# Antibody variants against a Burkholderia Hpt domain-containing protein

The target was an Hpt domain-containing protein from Burkholderia.

Target sequence: MPRNISTLRPVPSDGRAQQVTDVVDAFRRLRGSVMRFIRVFSAATDDTLSALSLRDLLARLARDARAARFTRLSDLERAIGLARGLERTRDDVFSDAFSNDPAAMRDAVAALERVDVLLVGLCVEHVIERHTPASHPESAALC

Starting antibody Fv, numbered sequentially along each chain: VH: QITLKESGPTLVKPTQTLTLTCTFSGFSLTEKYSDISWIRQPPGKALEWLASIWFDGIAQYNPSLKSRLTVTKDTSKNQVVLTMTNMDPVDTATYYCARVRGGSFDYWGQGTLVTVSS VL: DIQMTQSPSSLSTSVGDRVTITCRASQDIRNWLAWYQQKPGKAPKLLIYDASSLQSGVASRFSGSGSGTDFTFTISSLQPEDVATYFCQQYYKPPATFGQGTKLEIK

Predicted starting complex, target first:
Amino acid sequence: MPRNISTLRPVPSDGRAQQVTDVVDAFRRLRGSVMRFIRVFSAATDDTLSALSLRDLLARLARDARAARFTRLSDLERAIGLARGLERTRDDVFSDAFSNDPAAMRDAVAALERVDVLLVGLCVEHVIERHTPASHPESAALC
Amino acid sequence: QITLKESGPTLVKPTQTLTLTCTFSGFSLTEKYSDISWIRQPPGKALEWLASIWFDGIAQYNPSLKSRLTVTKDTSKNQVVLTMTNMDPVDTATYYCARVRGGSFDYWGQGTLVTVSS
Amino acid sequence: DIQMTQSPSSLSTSVGDRVTITCRASQDIRNWLAWYQQKPGKAPKLLIYDASSLQSGVASRFSGSGSGTDFTFTISSLQPEDVATYFCQQYYKPPATFGQGTKLEIK
């Protein structure tokens, strides 16, 4: 082999493999929530947005929300700032800092999920505000 | 040396608002994995998690009590403040602040007994 | 909410005996479980985290095992200073929840 197998990250046990999966899944969920929020403001396609980094998605969301005069812009910009602080989390899961630290992995997932809850909440509130009470609860699914 | 200490009133009347302060040393609220939770224990009963305030500034609350709880932090003073509204005799408990890391509570304050009675 | 059920609720045994306390979760929590010791009038002390990992500074006679829904805490040889109430805690899903406790006494 051109590379020693010992320099590759070993196949984790059930516990470590699941922790890595949890981080990747939480990161993917956050990206998805940002993409759906952008589509509340614009006609972008999933293919167009899925090609963007989280950093670029967050910049796009901030610009689109500002152009739409989103009523809770300062709260959204705070949530975007927190999400930017997490942009390297997927790459960090493969670093030495995470290799033997299950608590750090759990805390990273929890941080990603906390920011996701903020963004989804802002999105849902906005969508509901724009619909009459006769509109159906399917409006929350847009986020 | 990590220490935490709860302070506030020990006697509160029904309907009043409880305010407790957690003062800590040996770590900073701006560091990852150094977050604060509030936990209470009614006499002879199980511990109950109330709230956490995380390094990112987001607070999380026990859903059963969410409408009554507010947690804030002052990173310059190494303090976290819990506010609990509309106190009732069933809220009589020892209240603890604790450091949370990875979900478990590795350092605890000594606790403060809060009695709610007329 | 995930319910944590401990057994037994109280236990009386002799110095030198092996003590076993169990904790059952109402759903799979992987190994995301901690054990605490609480002496009268004192705050809880973390003994075991991640089901089986010993907290720094904790005596090696304490141990934990299990995963999923069934967990066991063991004191290999009971000492007089181990008289306390013992609690499990899950941190798999908010809200964090605790077992009701097991009061351990010496005969």

All structures and outcomes described here were predicted by computation, and none was measured in an experiment.

## Round 1: heavy F55I/G102N

With the paired heavy mutations F55I/G102N, the modelled interface deteriorated sharply. Heavy Phe55 in CDR-H2 had rested against target Ala111, while the backbone of heavy Gly102 in CDR-H3 had hydrogen-bonded to target Arg106 and Asp107. The variant could not be placed reliably on the target, and this round alone could not separate the two effects.

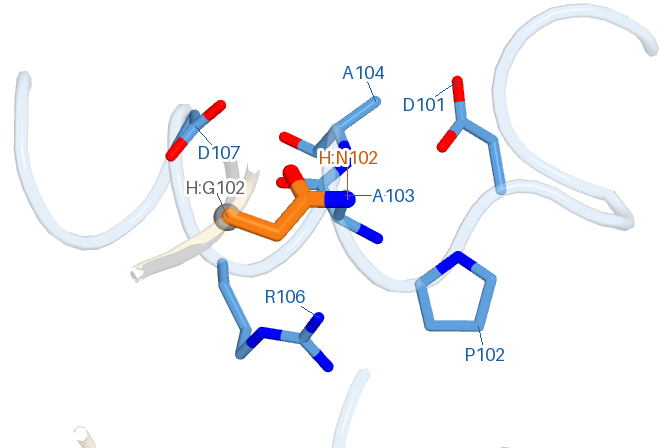
Heavy G102N overlaid on the earlier pose, with the old residue gray, the new side chain orange, and target Asp101, Pro102, Ala103, Ala104, Arg106 and Asp107 blue. Here and below, any dashes link polar atoms that lie close in one sampled model; a bond that most other predictions lack is treated as absent in the text.

## Round 2: heavy R101H

Heavy R101H, in CDR-H3, caused a large deterioration of the modelled interface. The arginine had formed a salt bridge with target Asp101 and lain against target Ala103. Histidine is shorter and mostly uncharged, so it probably could not maintain that bridge, and no dependable pose emerged.

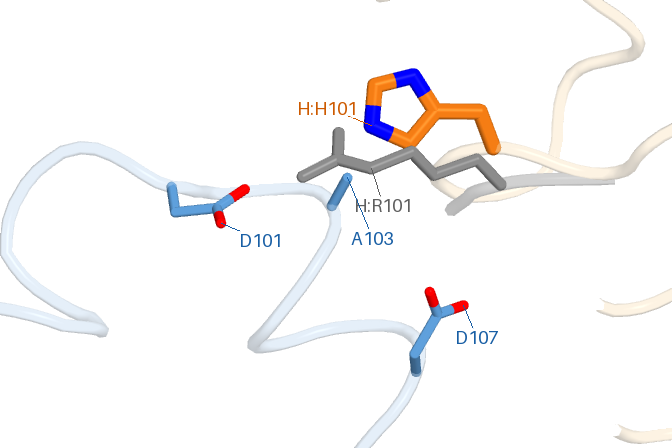
Heavy R101H superimposed on the earlier pose, near target Asp101, Ala103 and Asp107.

## Round 3: light Y91S

The modelled interface was essentially unchanged by light Y91S in CDR-L3, and the mutation was not kept. Tyrosine had packed against target Arg106, which the small serine only grazed. That arginine lost its hydrogen bond to the heavy Gly102 backbone but gained one to light Asn31, an exchange that may have helped offset the missing ring.

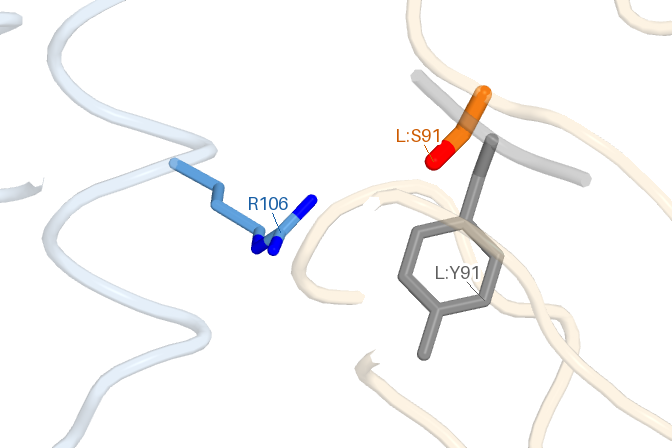
Light Y91S beside target Arg106.

## Round 4: heavy Y33V/light R30H

Heavy Y33V in CDR-H1 was combined with light R30H in CDR-L1, and the modelled interface deteriorated greatly. Heavy Tyr33 had lain against target Ala104 and Asp107, while light Arg30 had touched target Gln18 and formed a salt bridge with target Asp22. The variant's position on the target was uncertain. Lost aromatic surface, lost charge or both could have been responsible.

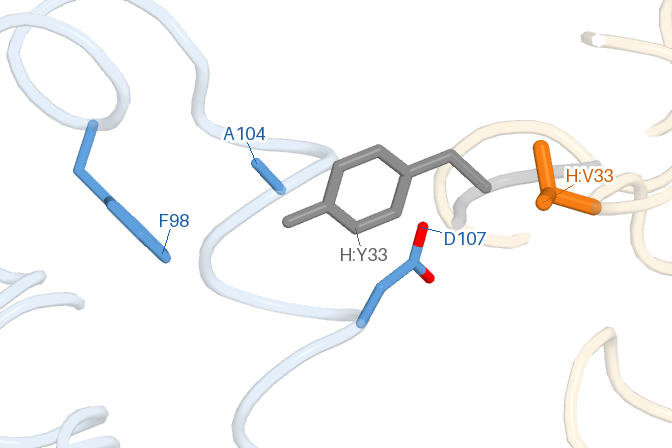
Heavy Y33V overlaid on the earlier pose, with target Phe98, Ala104 and Asp107.

## Round 5: light Y91D

Under light Y91D, the modelled interface deteriorated severely. The tyrosine's contact with target Arg106 gave way to no credible arrangement, although aspartate might seem a natural partner for arginine. Because serine had been tolerated, losing the ring was an unlikely explanation. The added charge may have been costly to bury, or unwelcome where light Asp50 already paired with that arginine.

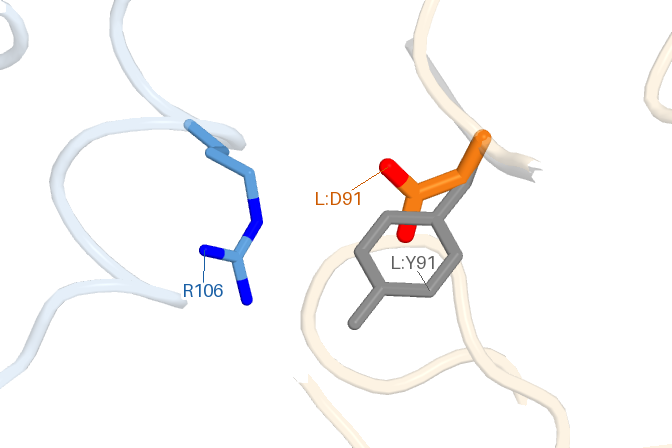
Light Y91D set onto the earlier pose, next to target Arg106.

## Round 6: heavy G102N

Heavy G102N on its own made the modelled interface deteriorate steeply, leaving no trustworthy pose. Glycine had brought its backbone within hydrogen-bonding reach of target Arg106 and Asp107, and a side chain probably crowded that approach or altered the loop. This mutation could account for the first round's result, so the effect of heavy F55I remained unknown.

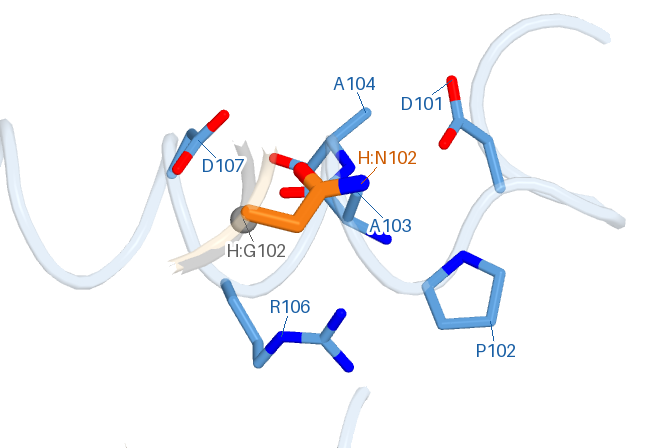
Heavy G102N superimposed on the earlier pose, among target Asp101, Pro102, Ala103, Ala104, Arg106 and Asp107.

## Round 7: heavy W54Y

With heavy W54Y in CDR-H2, the modelled interface improved, and this variant replaced the start as the best design so far. Like tryptophan, tyrosine packed against target Arg114, and the smaller ring may have fitted more comfortably. The other changes did not explain the gain: heavy Gln60 lost contact with target Arg114, and heavy Asp35 came close to the similarly charged target Asp107.

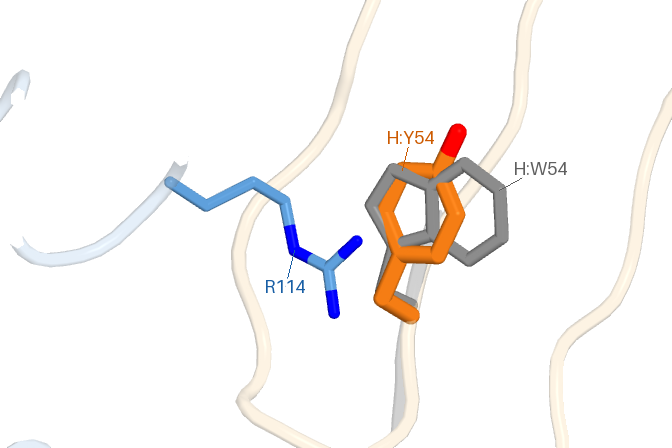
Heavy W54Y beside target Arg114.

## Round 8: light R30P

Adding light R30P to the best design so far brought a severe deterioration of the modelled interface. Arginine had reached target Gln18 and Asp22, whereas the proline variant had no well-defined placement. Proline cannot form a salt bridge and also restricts the backbone, and either property could have mattered in CDR-L1.

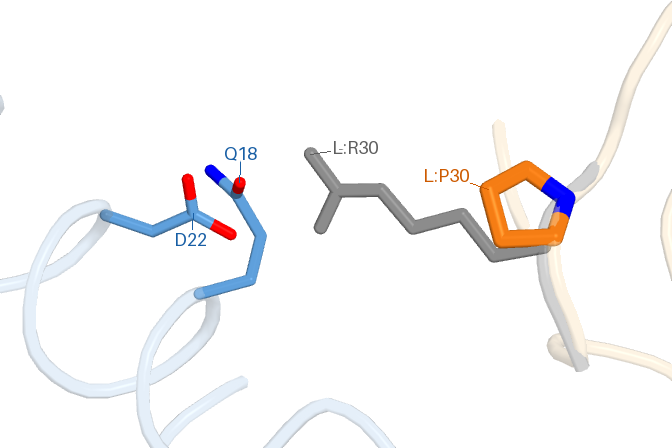
Light R30P overlaid on the earlier pose, with target Gln18 and Asp22.

## Round 9: heavy G103Y

The modelled interface deteriorated greatly with heavy G103Y in CDR-H3. Glycine had only brushed target Asp107, too little contact to explain why the variant lacked a reliable pose. A bulky ring may have distorted the loop that presented heavy Arg101 and Gly102.

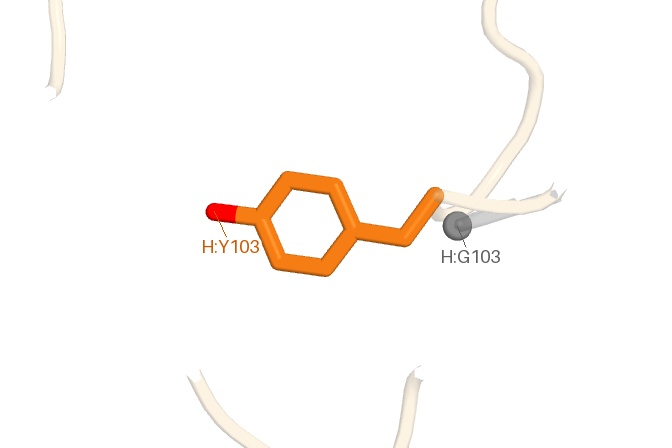
Heavy G103Y set onto the earlier pose, with no target residue near enough to be drawn.

## Round 10: heavy Y54D

Heavy Y54D produced a large deterioration of the modelled interface. Tyrosine had lain against target Arg114, and with aspartate the complex could not be predicted with confidence. That arginine already had a charged partner in heavy Asp56, so a flat packing surface was probably more useful here than a second carboxylate.

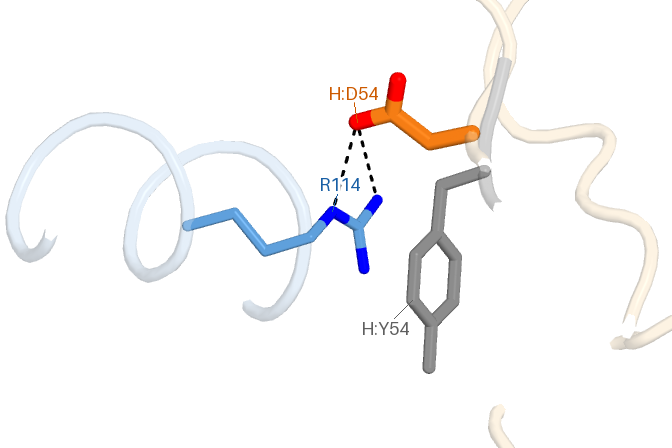
Heavy Y54D next to target Arg114.

## Round 11: heavy Y54F/F55Y

When heavy Y54F/F55Y was introduced, the modelled interface improved, and both mutations were carried forward. The pair effectively moved a hydroxyl between neighboring CDR-H2 rings. Heavy Phe54 still packed against target Arg114, and heavy Tyr55 against target Ala111. These unchanged contacts left the gain unexplained, and neither mutation could be credited separately.

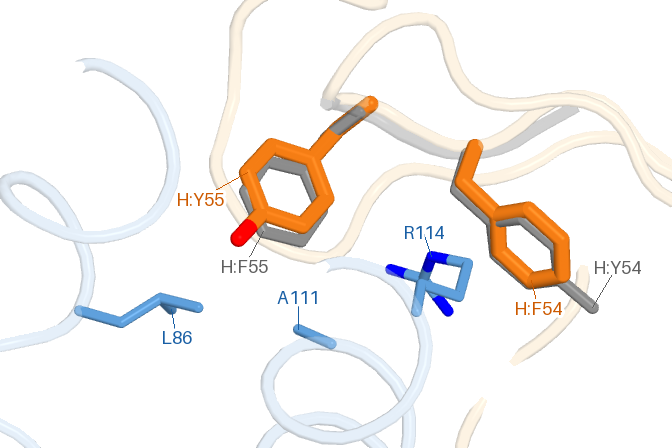
Heavy Y54F/F55Y with target Leu86, Ala111 and Arg114.

## Round 12: heavy D56N

After heavy D56N in CDR-H2, the modelled interface deteriorated sharply. In the best design so far, the aspartate formed a salt bridge with target Arg114, touched target Leu82 and made a backbone hydrogen bond to target Arg78. Asparagine has nearly the same shape, so the absence of a convincing pose suggested that the negative charge mattered.

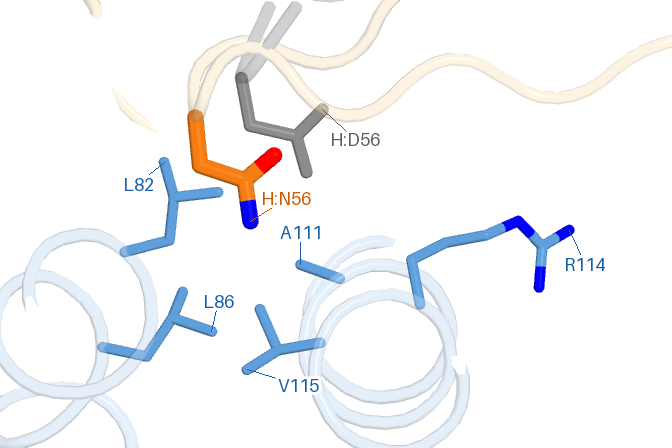
Heavy D56N among target Leu82, Leu86, Ala111, Arg114 and Val115.

## Round 13: heavy D35G

Heavy D35G in CDR-H1 improved the modelled interface and joined the best design so far. The aspartate had sat close to target Asp107, so its removal probably relieved repulsion between negative charges. Glycine made no consistent target contact, but heavy Tyr33 gained packing against target Ala111, and heavy Ile58 against target Val115.

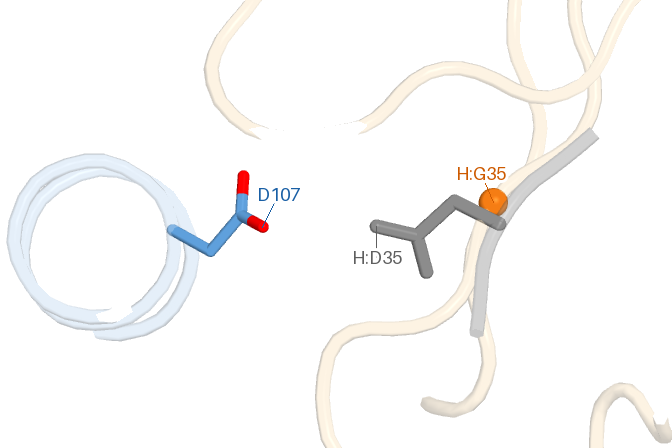
Heavy D35G near target Asp107.

## Round 14: heavy D56R

The charge reversal heavy D56R made the modelled interface deteriorate drastically. Where aspartate had engaged target Arg78, Leu82 and Arg114, arginine gave no dependable placement. It probably turned attraction to target Arg114 into repulsion and added bulk. As with asparagine, the result pointed to a need for negative charge.

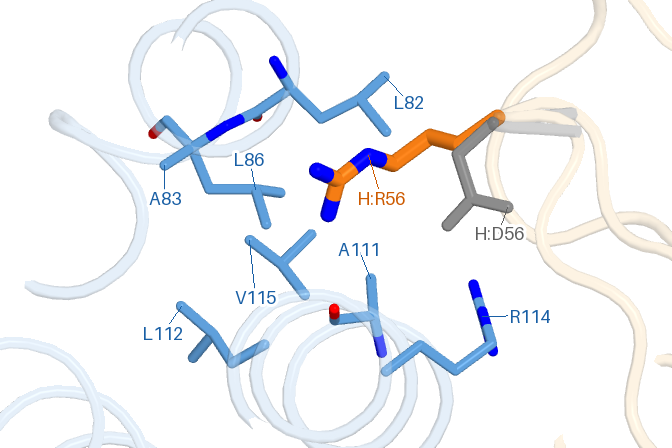
Heavy D56R overlaid on the earlier pose, among target Leu82, Ala83, Leu86, Ala111, Leu112, Arg114 and Val115.

## What the target wants from a binder

The best design overall came from round 13 and carried heavy D35G/W54F/F55Y relative to the start. Its modelled interface was greatly improved and confidently predicted.

Final sequence: VH: QITLKESGPTLVKPTQTLTLTCTFSGFSLTEKYSGISWIRQPPGKALEWLASIFYDGIAQYNPSLKSRLTVTKDTSKNQVVLTMTNMDPVDTATYYCARVRGGSFDYWGQGTLVTVSS VL: DIQMTQSPSSLSTSVGDRVTITCRASQDIRNWLAWYQQKPGKAPKLLIYDASSLQSGVASRFSGSGSGTDFTFTISSLQPEDVATYFCQQYYKPPATFGQGTKLEIK

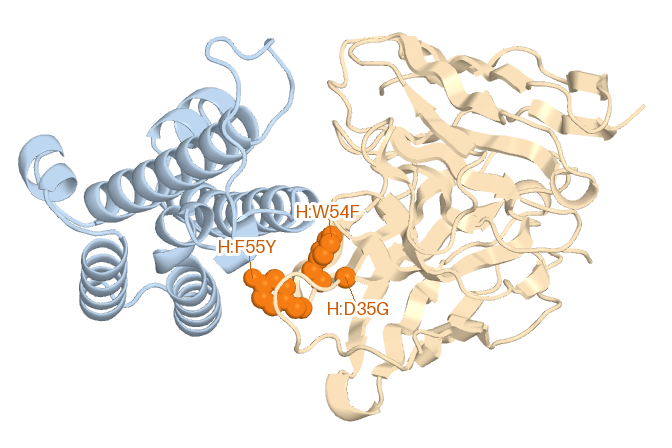
The final complex, with the target pale blue, the binder pale orange and the changed residues, heavy D35G/W54F/F55Y, as orange spheres.

The predictions favored surrounding two target arginines with both acidic and aromatic partners. Target Arg114 paired with heavy Asp56 and lay against heavy Phe54, while heavy Ile58 covered the nearby hydrophobic target residues Leu82, Val115 and Leu118. Target Arg106 paired with light Asp50 and met light Trp32 and Tyr91, although serine could replace that tyrosine.

They also favored arginines at heavy 101 and light 30, facing target Asp101 and Asp22 respectively, and glycines at heavy 102 and 103. The best design retained rings at heavy 33 and 55, though neither position was varied alone.

The changes to avoid, on these predictions, were breaking the salt bridges, enlarging the CDR-H3 glycines, placing an acid near target Asp107, and trading a ring for aspartate merely because a target arginine lay beside it.